Nanobody design against a SnoaL-like domain-containing protein

The target is a SnoaL-like domain-containing protein: MTTQTQTMTTKEVADKLVGLCREGKFKEATESLYSDEIVSMEAGAPPGGSREAKGLKAVKEKGEWWEANHEVHSATVEGPLVAGSHFACTFKLDVTFKPQNRRFVMEEVAVYKVVDGKVVYEEFFYNM

Starting nanobody (numbered sequentially, like the target): EVQLVESGGGLVQAGGSLRLSCVASGIDLFYGWVAWYRQPPGNERDWVATIAISNTFYADSVKGRFTVSRDNAKNTLYLQMNSLEPEDTATYYCWDLYLDIWGQGTLVTVSS

The predicted pose of the binder on its target:
Amino acid sequence: MTTQTQTMTTKEVADKLVGLCREGKFKEATESLYSDEIVSMEAGAPPGGSREAKGLKAVKEKGEWWEANHEVHSATVEGPLVAGSHFACTFKLDVTFKPQNRRFVMEEVAVYKVVDGKVVYEEFFYNM
Amino acid sequence: EVQLVESGGGLVQAGGSLRLSCVASGIDLFYGWVAWYRQPPGNERDWVATIAISNTFYADSVKGRFTVSRDNAKNTLYLQMNSLEPEDTATYYCWDLYLDIWGQGTLVTVSS
């Protein structure tokens, strides 16, 4: 007996997220796959602040700043590696930070939690 | 060229208010991480407040008295300073986290 669900599995979410990111469609991934209650955790914090950003509005604003200030020359996404309600991938992006005209390679591990077909938690690991 | 320019400093009596501005060129401040620091005469720079995208944070010594805000149309961040005390006397700087750049500063003098 096959149960038809309206909710994507963790693997289905992971495959969609990685696929969109490989195409450079980071905004679409956020808009289609993230919960309104998303919690995003960066490797570092601003002065007086925390590594945490709460809510889809905050995460989208962070992403919009990033996209406005970087030119992406290439993107490699490895994974996903899926276990239970979590998945991980790596990002390796060759970018130029436009305000300083500085080209570099960004490299990070990302870990996500999926609940009810939406990403509810993301955490990024990179060298500061 | 990316620059941050502070303005709005001056002489004010204790209990008064000032609004400082940080105007950016060459970068969009709307999504940026910008902090206000201050350097009292003869002392080190102290953190005052941070605006990080949609979140704000304040040093304990200014909570409830100072507010950061922004005006996207003018690419300007503001520091509204109320209930000023003589201990708030300092040169105030804005600092962009990702660019690691500072403005030239604006002097605030609070007289008793």

All structures and binding effects described here were computed with a model, not measured.

1. The first candidate changed the nanobody's Phe30 to Pro and Tyr31 to Thr in CDR1, and Leu99 to Ser in CDR3. The starting design could not be placed reliably on the target, so these residues had no known partners. The set was predicted to be neutral. Placement stayed uncertain, and the starting design remained the template, meaning the best design so far.

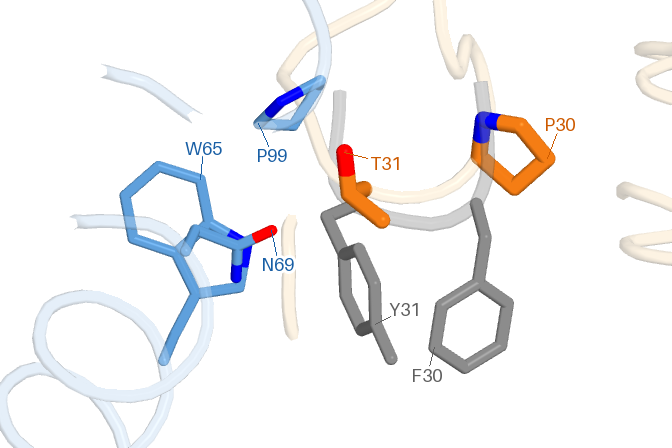
Tyr31 to Thr and Phe30 to Pro, with the old binder overlaid on the new pose; old side chains are gray, new ones orange, and target Trp65, Asn69 and Pro99 blue. Each close-up shows one of several predicted models, with close polar atoms joined by dashes; the description keeps to bonds found in a majority of the models.

2. Next came Tyr98 to Phe in CDR3, again with no known contacts to lose. The calculation favored it, and it became the template. The nanobody now had a defined position, with Phe98 against the target's Phe97. Only a hydroxyl had been removed, which suggests that this nonpolar spot suited a plain ring better.

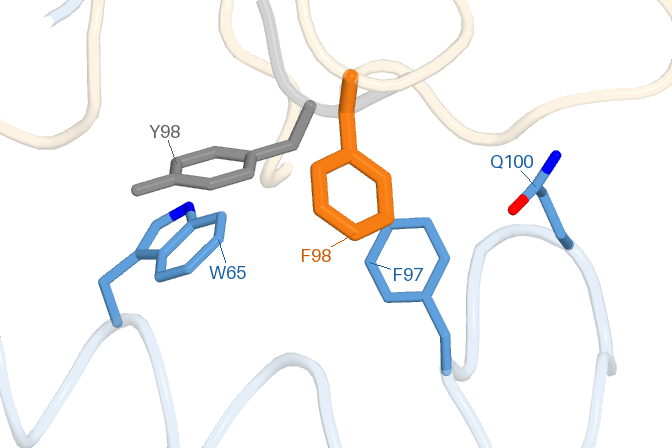
Tyr98 to Phe, with target Trp65, Phe97 and Gln100.

3. This candidate combined Thr50 to Met in CDR2 with Leu99 to Gln. Thr50 had rested on the target's Pro47 and hydrogen-bonded to its backbone, while Leu99 lay against target Gln100. The pair was predicted to be severely damaging, and the binding mode became uncertain. Met has no hydroxyl to make that bond and Gln is more polar than Leu, so either could have been responsible.

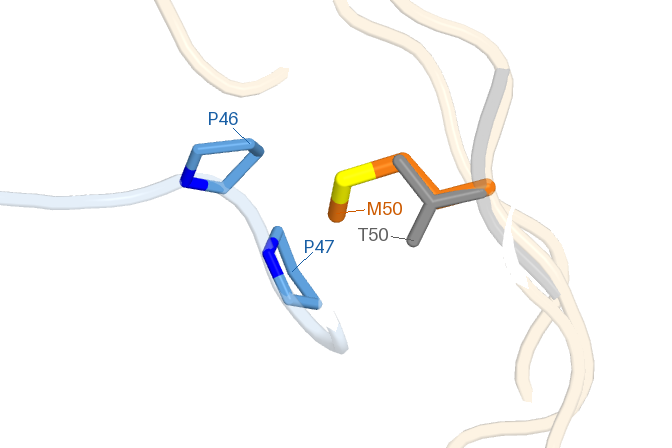
Thr50 to Met, overlaid on the earlier pose, with target Pro46 and Pro47.

4. Ile27 to Leu and Asp28 to Val in CDR1 were tried with Phe98 to Trp. Ile27 had contacted target Pro99, Asp28 had no consistent partner, and Phe98 met target Phe97. The changes were predicted to be tolerated, without a gain, so the template stayed. Leu27 only grazed Pro99, and Val28 brushed target Trp65 and Asn69. Trp98 settled against Trp65, and the nanobody's Ile53 reached target Glu61 and Lys62. Apparently position 98 could accommodate a larger ring.

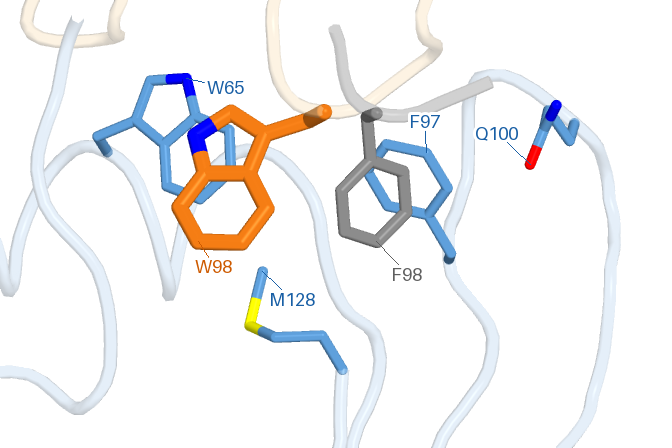
Phe98 to Trp, with target Trp65, Phe97, Gln100 and Met128.

5. Here Thr50 to Gln and Phe57 to Leu in CDR2 accompanied Leu97 to Phe in CDR3. Thr50 had held target Pro47, Phe57 covered target Gly48 and Gly49, and Leu97 skimmed target Ala45, Pro46 and Pro47. This was a poorer predicted binder, with no dependable placement. All three changes faced the same target loop, so their effects could not be separated.

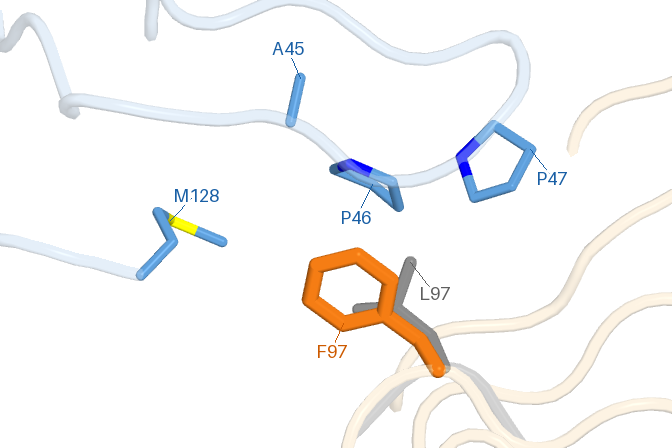
Leu97 to Phe, overlaid on the earlier pose, with target Ala45, Pro46, Pro47 and Met128.

6. The changes were Tyr31 to Met, Ser54 to Ala in CDR2, and Leu97 to Pro. Tyr31 had made a backbone hydrogen bond to target Trp65, while Ser54 lightly touched target Glu61 and Leu97 the target's Ala45 to Pro47 stretch. The calculation disfavored the set and could no longer settle on a pose. Proline restricts the backbone and may have distorted CDR3, though it was not tested alone.

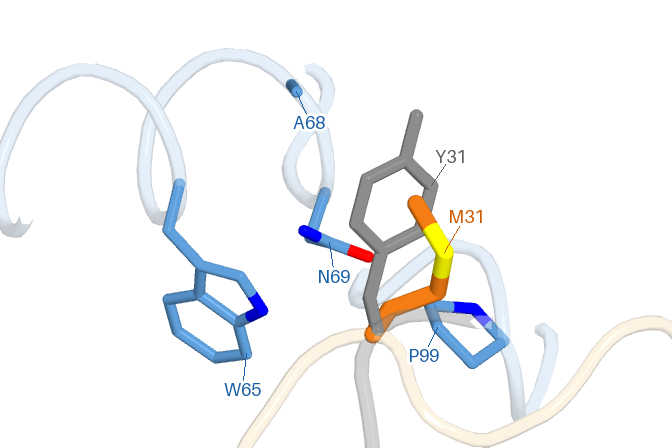
Tyr31 to Met, with target Trp65, Ala68, Asn69 and Pro99.

7. Ala35 to Tyr in CDR1 was combined with Ser54 to Asn and Phe98 to Leu. Ala35 and Ser54 had just reached target Pro47 and Glu61, respectively, and Phe98 sat on target Phe97. The result was predicted to be strongly deleterious, leaving no clear interface. Crowding of Pro47 by the much larger Tyr35 and loss of the ring at 98 were both plausible causes.

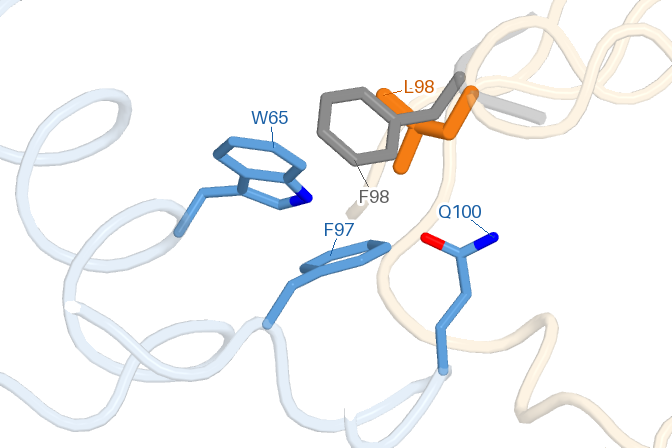
Phe98 to Leu, overlaid on the earlier pose, with target Trp65, Phe97 and Gln100.

8. Phe98 to Leu was then tried alone, replacing the ring that met target Phe97. It was predicted to be damaging, and the pose again became unreliable. Leu is also hydrophobic, so the position probably needed the broad, flat face of an aromatic ring. The drop was smaller than for candidate 7, implying that the other changes there had added to the cost.

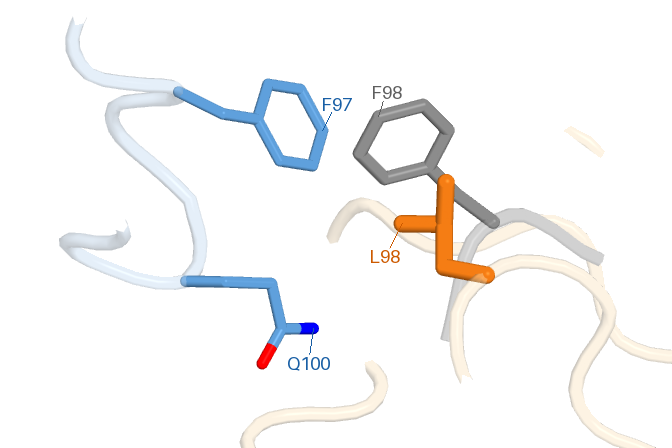
Phe98 to Leu, with target Phe97 and Gln100.

9. Two CDR2 changes followed, Ser54 to Arg and Phe57 to His. Ser54 had been in marginal contact with target Glu61, and Phe57 lay over target Gly48 and Gly49. The pair was disfavored by the calculation. With no trustworthy pose, there was no evidence of Arg54 pairing with Glu61. The smaller, more polar His may also have covered the glycines less well.

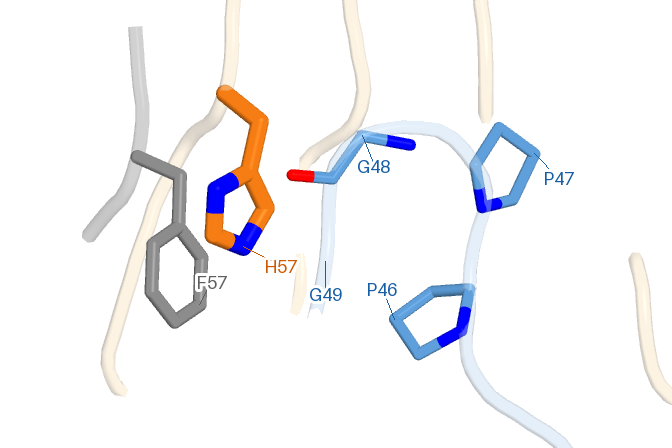
Phe57 to His, with target Pro46, Pro47, Gly48 and Gly49.

10. This candidate carried Ala52 to Val in CDR2, Phe98 to Ile and Leu99 to His. The old residues had contacted the target's Pro46, Phe97 and Gln100, respectively. Predicted binding was poorer, and the nanobody's position was left unresolved. That agreed with a need for a ring at 98, although the other two changes could have contributed.

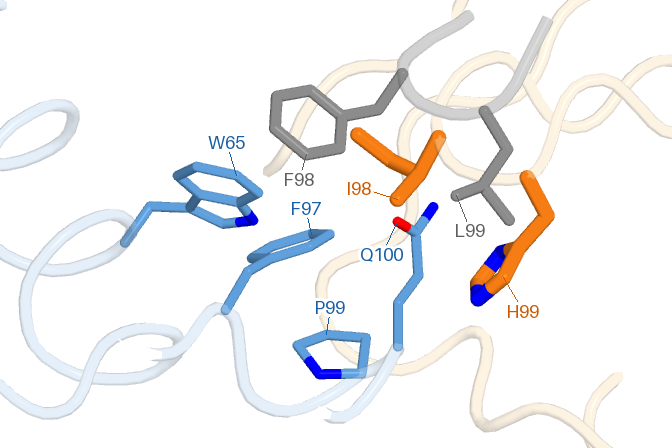
Phe98 to Ile and Leu99 to His, with target Trp65, Phe97, Pro99 and Gln100.

11. Gly26 to Ile in CDR1 came with Tyr31 to Thr and Ala52 to Phe. Gly26 had grazed target Pro99, Tyr31 had its backbone bond to target Trp65, and Ala52 fitted against target Pro46. The combination was predicted to be deleterious and gave no convincing complex. Both candidates that enlarged Ala52 fared poorly, hinting at limited room beside Pro46, but neither isolated that change.

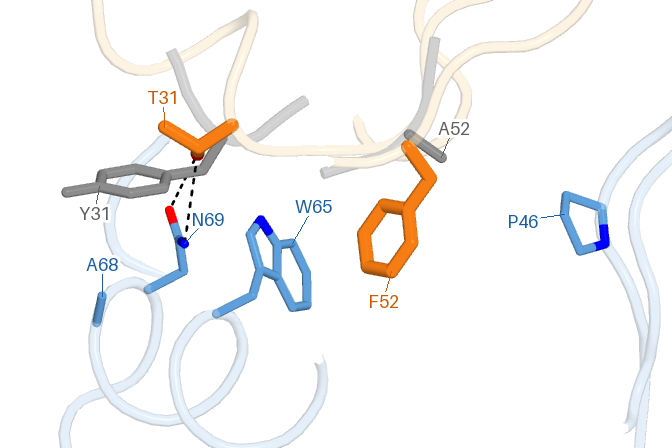
Tyr31 to Thr and Ala52 to Phe, with target Pro46, Trp65, Ala68 and Asn69.

12. Ile53 to Gly removed a CDR2 side chain that had leaned on target Trp65. The predicted effect was neutral, and the template was kept. Gly53 made only faint contact with target Glu61, while the nanobody's Tyr31 gained packing there. Either the Ile had contributed little or the new contact made up for it.

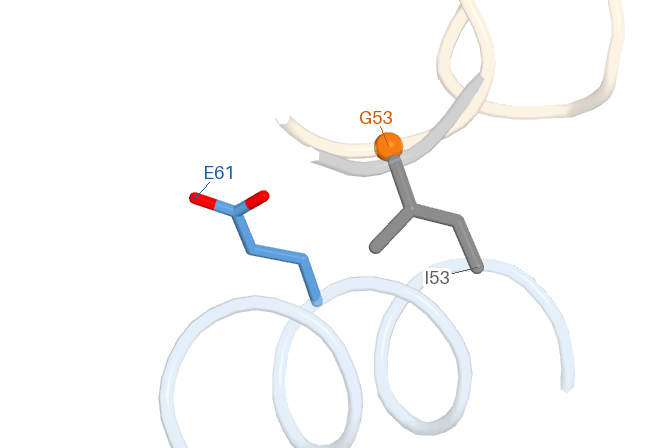
Ile53 to Gly, with the old binder overlaid on the new pose and target Glu61 drawn.

13. Asp28 to Glu and Trp33 to Pro in CDR1 were joined by Phe57 to Tyr. Asp28 had lacked a regular partner, Trp33 lay on target Pro46, and Phe57 on target Gly48 and Gly49. The set was predicted to be advantageous and became the template. Tyr57 still covered the glycines, while Glu28 and Pro33 lightly touched target Pro99 and Pro46, respectively. The nanobody's Ala35 gained packing on target Pro47, but its Ile27 and Ala52 lost theirs on Pro99 and Pro46. These contacts did not readily explain the gain.

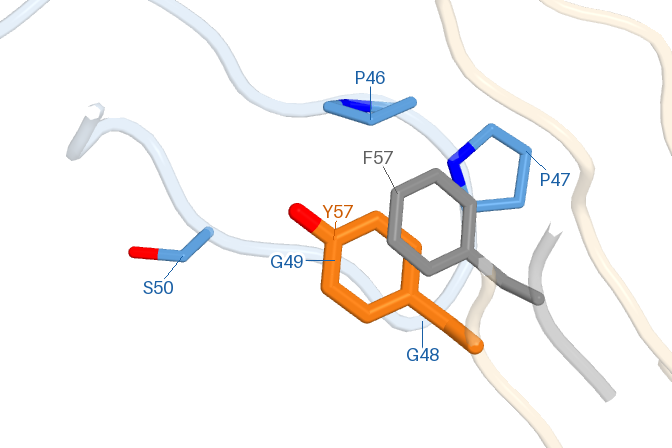
Phe57 to Tyr, with the target loop from Pro46 to Ser50.

14. The next changes were Phe30 to Gln, Pro33 to Gly and Ser54 to Lys. Phe30 had no persistent contact, Pro33 brushed target Pro46, and Ser54 by now hydrogen-bonded to target Glu61. The calculation strongly disfavored this candidate and could not place it reliably. Lys might seem a good partner for Glu61, but the same target helix carries Lys57, Lys60 and Lys62, which could repel it. Gly33 may also have loosened CDR1.

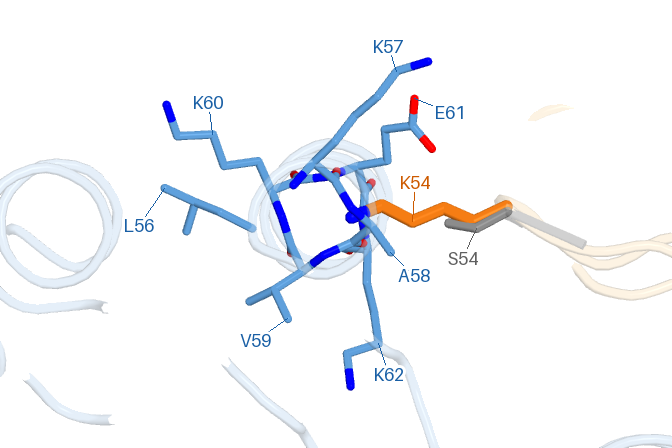
Ser54 to Lys, overlaid on the earlier pose, with target residues Leu56 to Lys62, including Glu61.

15. Gly32 to Tyr added a ring where CDR1 had only just reached target Trp65. It made a poorer predicted binder. Tyr32 did pack against Trp65, so the contacts alone did not account for the decline. Perhaps the loop, with Pro33 next door, could not comfortably give up its flexible glycine.

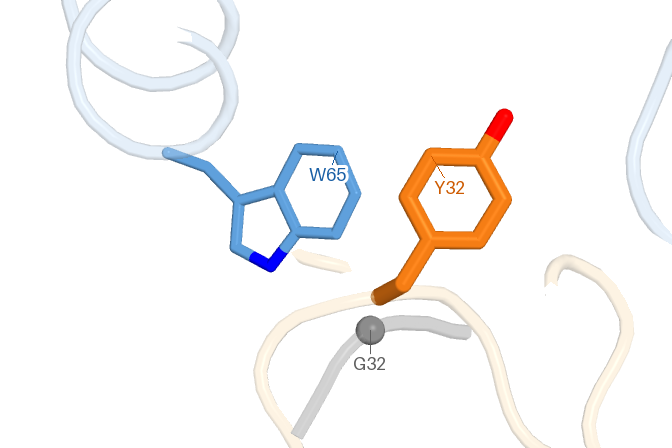
Gly32 to Tyr, with target Trp65.

16. Tyr57 to Leu replaced the ring lying over target Gly48 and Gly49. This was predicted to be damaging, even though Leu57 touched the same two residues. Glycines leave their backbone exposed, and a flat ring probably covers that surface better than a branched side chain does.

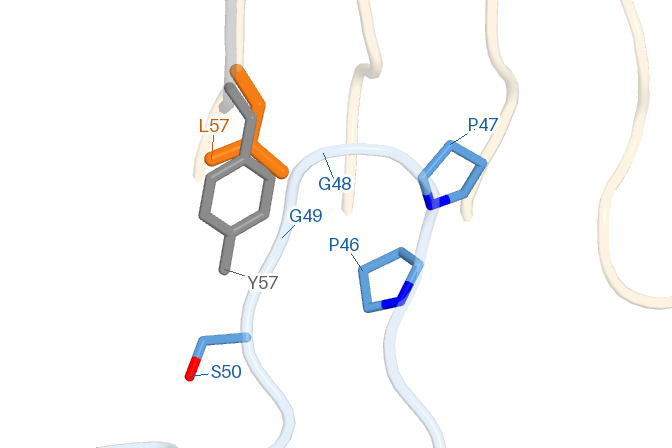
Tyr57 to Leu, with the target loop from Pro46 to Ser50.

17. This candidate had Phe30 to His, Thr50 to Asp and Leu99 to Trp. Phe30 had no steady partner, Thr50 packed and hydrogen-bonded at target Pro47, and Leu99 met target Gln100. The predicted effect was highly deleterious, with no well-defined pose. A charged Asp would be a poor partner for a backbone carbonyl, and Trp99 may have been too bulky. Every replacement of Thr50 had now come in a disfavored candidate, though always alongside other changes.

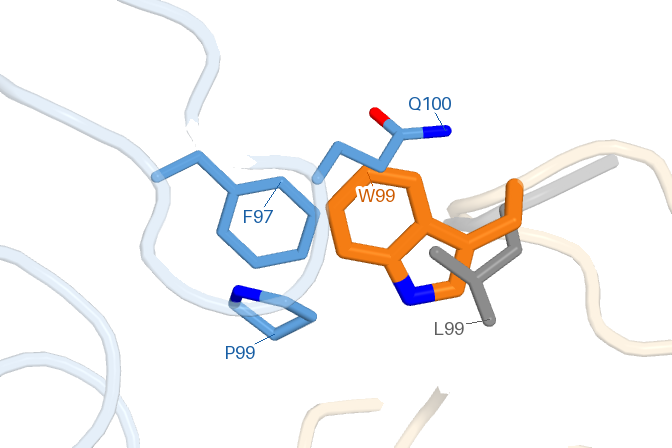
Leu99 to Trp, overlaid on the earlier pose, with target Phe97, Pro99 and Gln100.

18. Ile53 to Leu, Leu97 to Trp and Leu99 to Val were made together. The old residues had rested on target Trp65, skimmed target Pro46 and contacted target Gln100, respectively. The candidate was a far better predicted binder and took over as the template. Leu53 lay on target Glu61 and Lys62, and Trp97 spread across target Ala45, Pro46, Pro47 and Met128. Val99 packed on target Phe97 and Gln100, making a backbone hydrogen bond to the latter. The nanobody's Val2 and Ile27 gained contact with target Pro99, and Glu28 a backbone bond to Trp65, while Ala35 and Thr50 lost packing on Pro47. Tryptophan stacks well on prolines and the shorter Val may have let CDR3 approach more closely, but no single change could be credited.

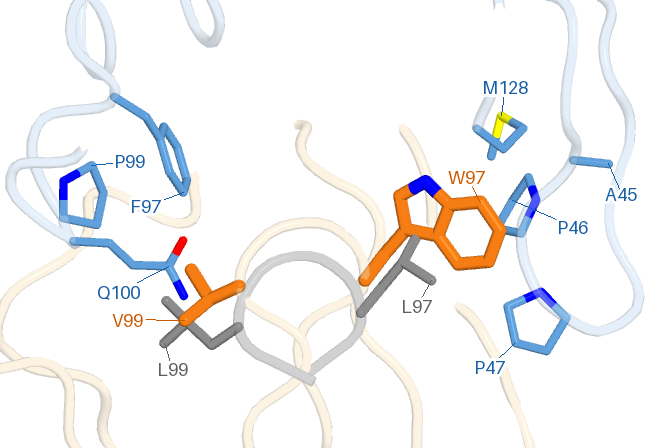
Leu97 to Trp and Leu99 to Val, with target Ala45, Pro46, Pro47, Phe97, Pro99, Gln100 and Met128.

19. Gly32 to Tyr was paired with Pro33 to Tyr. Gly32 had grazed target Trp65, and Pro33 by now packed on target Pro46. The pair was predicted to be beneficial and was carried forward. Both tyrosines lay against Trp65, and Tyr32 also packed on target Glu61 and hydrogen-bonded to target Glu64. The nanobody's Leu29 gained Glu64 and Trp65, and Thr50 regained its packing on target Pro47. In exchange, Phe30 left Trp65 and target Ala68, and Glu28 lost its bond to Trp65. Since Tyr32 had been disfavored in candidate 15, its effect probably depended on replacing Pro33, on the changes from candidate 18, or on both.

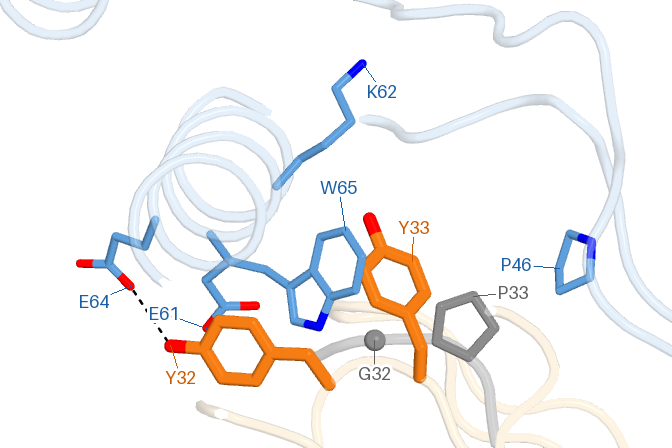
Gly32 to Tyr and Pro33 to Tyr, with target Pro46, Glu61, Lys62, Glu64 and Trp65.

Candidate 19 was the best overall, a far better predicted binder than the start, with a confidently modelled interface. It carried Glu28, Tyr32, Tyr33, Leu53, Tyr57, Trp97, Phe98 and Val99.

Final sequence: EVQLVESGGGLVQAGGSLRLSCVASGIELFYYYVAWYRQPPGNERDWVATIALSNTYYADSVKGRFTVSRDNAKNTLYLQMNSLEPEDTATYYCWDWFVDIWGQGTLVTVSS

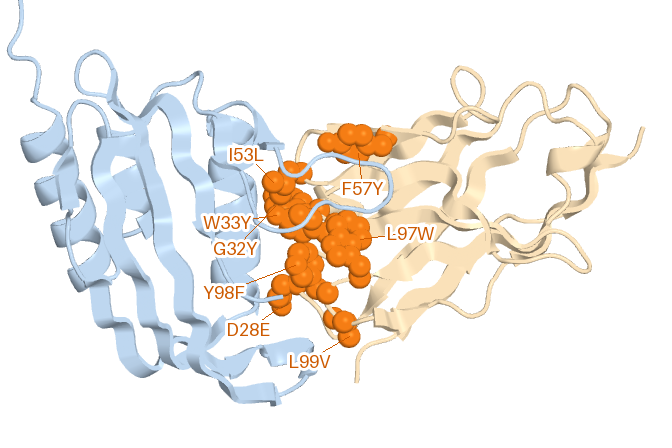
The final complex, with the target pale blue, the binder pale orange, and side chains that differ from the start as orange spheres.

The predictions favored covering three parts of this target. On its Pro46 to Gly49 loop, they favored flat rings: the nanobody's Trp97 over the prolines and Tyr57 over the glycines, supported by framework Trp47 and Trp95. Small residues completed that patch, namely Ala35, Ala52 and Thr50 with its hydrogen bond to the target backbone.

On the target helix around Trp65, they favored aromatic and nonpolar packing from the nanobody's Leu29, Tyr32, Tyr33 and Phe98, the last now resting on Trp65. Leu53 lay along target Ala58, Glu61 and Lys62. Polar links ran from Tyr32 to target Glu64, from the Glu28 backbone to target Asn69, and from framework Arg70 to Glu61, although that salt bridge left Arg70 near the like-charged target Lys57.

Around the target's Phe97, Pro99 and Gln100, they favored modest hydrophobic side chains: Val99, with its backbone hydrogen bond, plus Val2 and Ile27.

The clearest things to avoid, each from a single change, were Leu in place of the ring at nanobody position 57 or 98, Tyr at 98, and Tyr32 in the earlier template containing Pro33. Combined changes argued more tentatively against replacing Thr50 or Ser54, enlarging Ala35 or Ala52, and putting a polar or bulky residue at 99.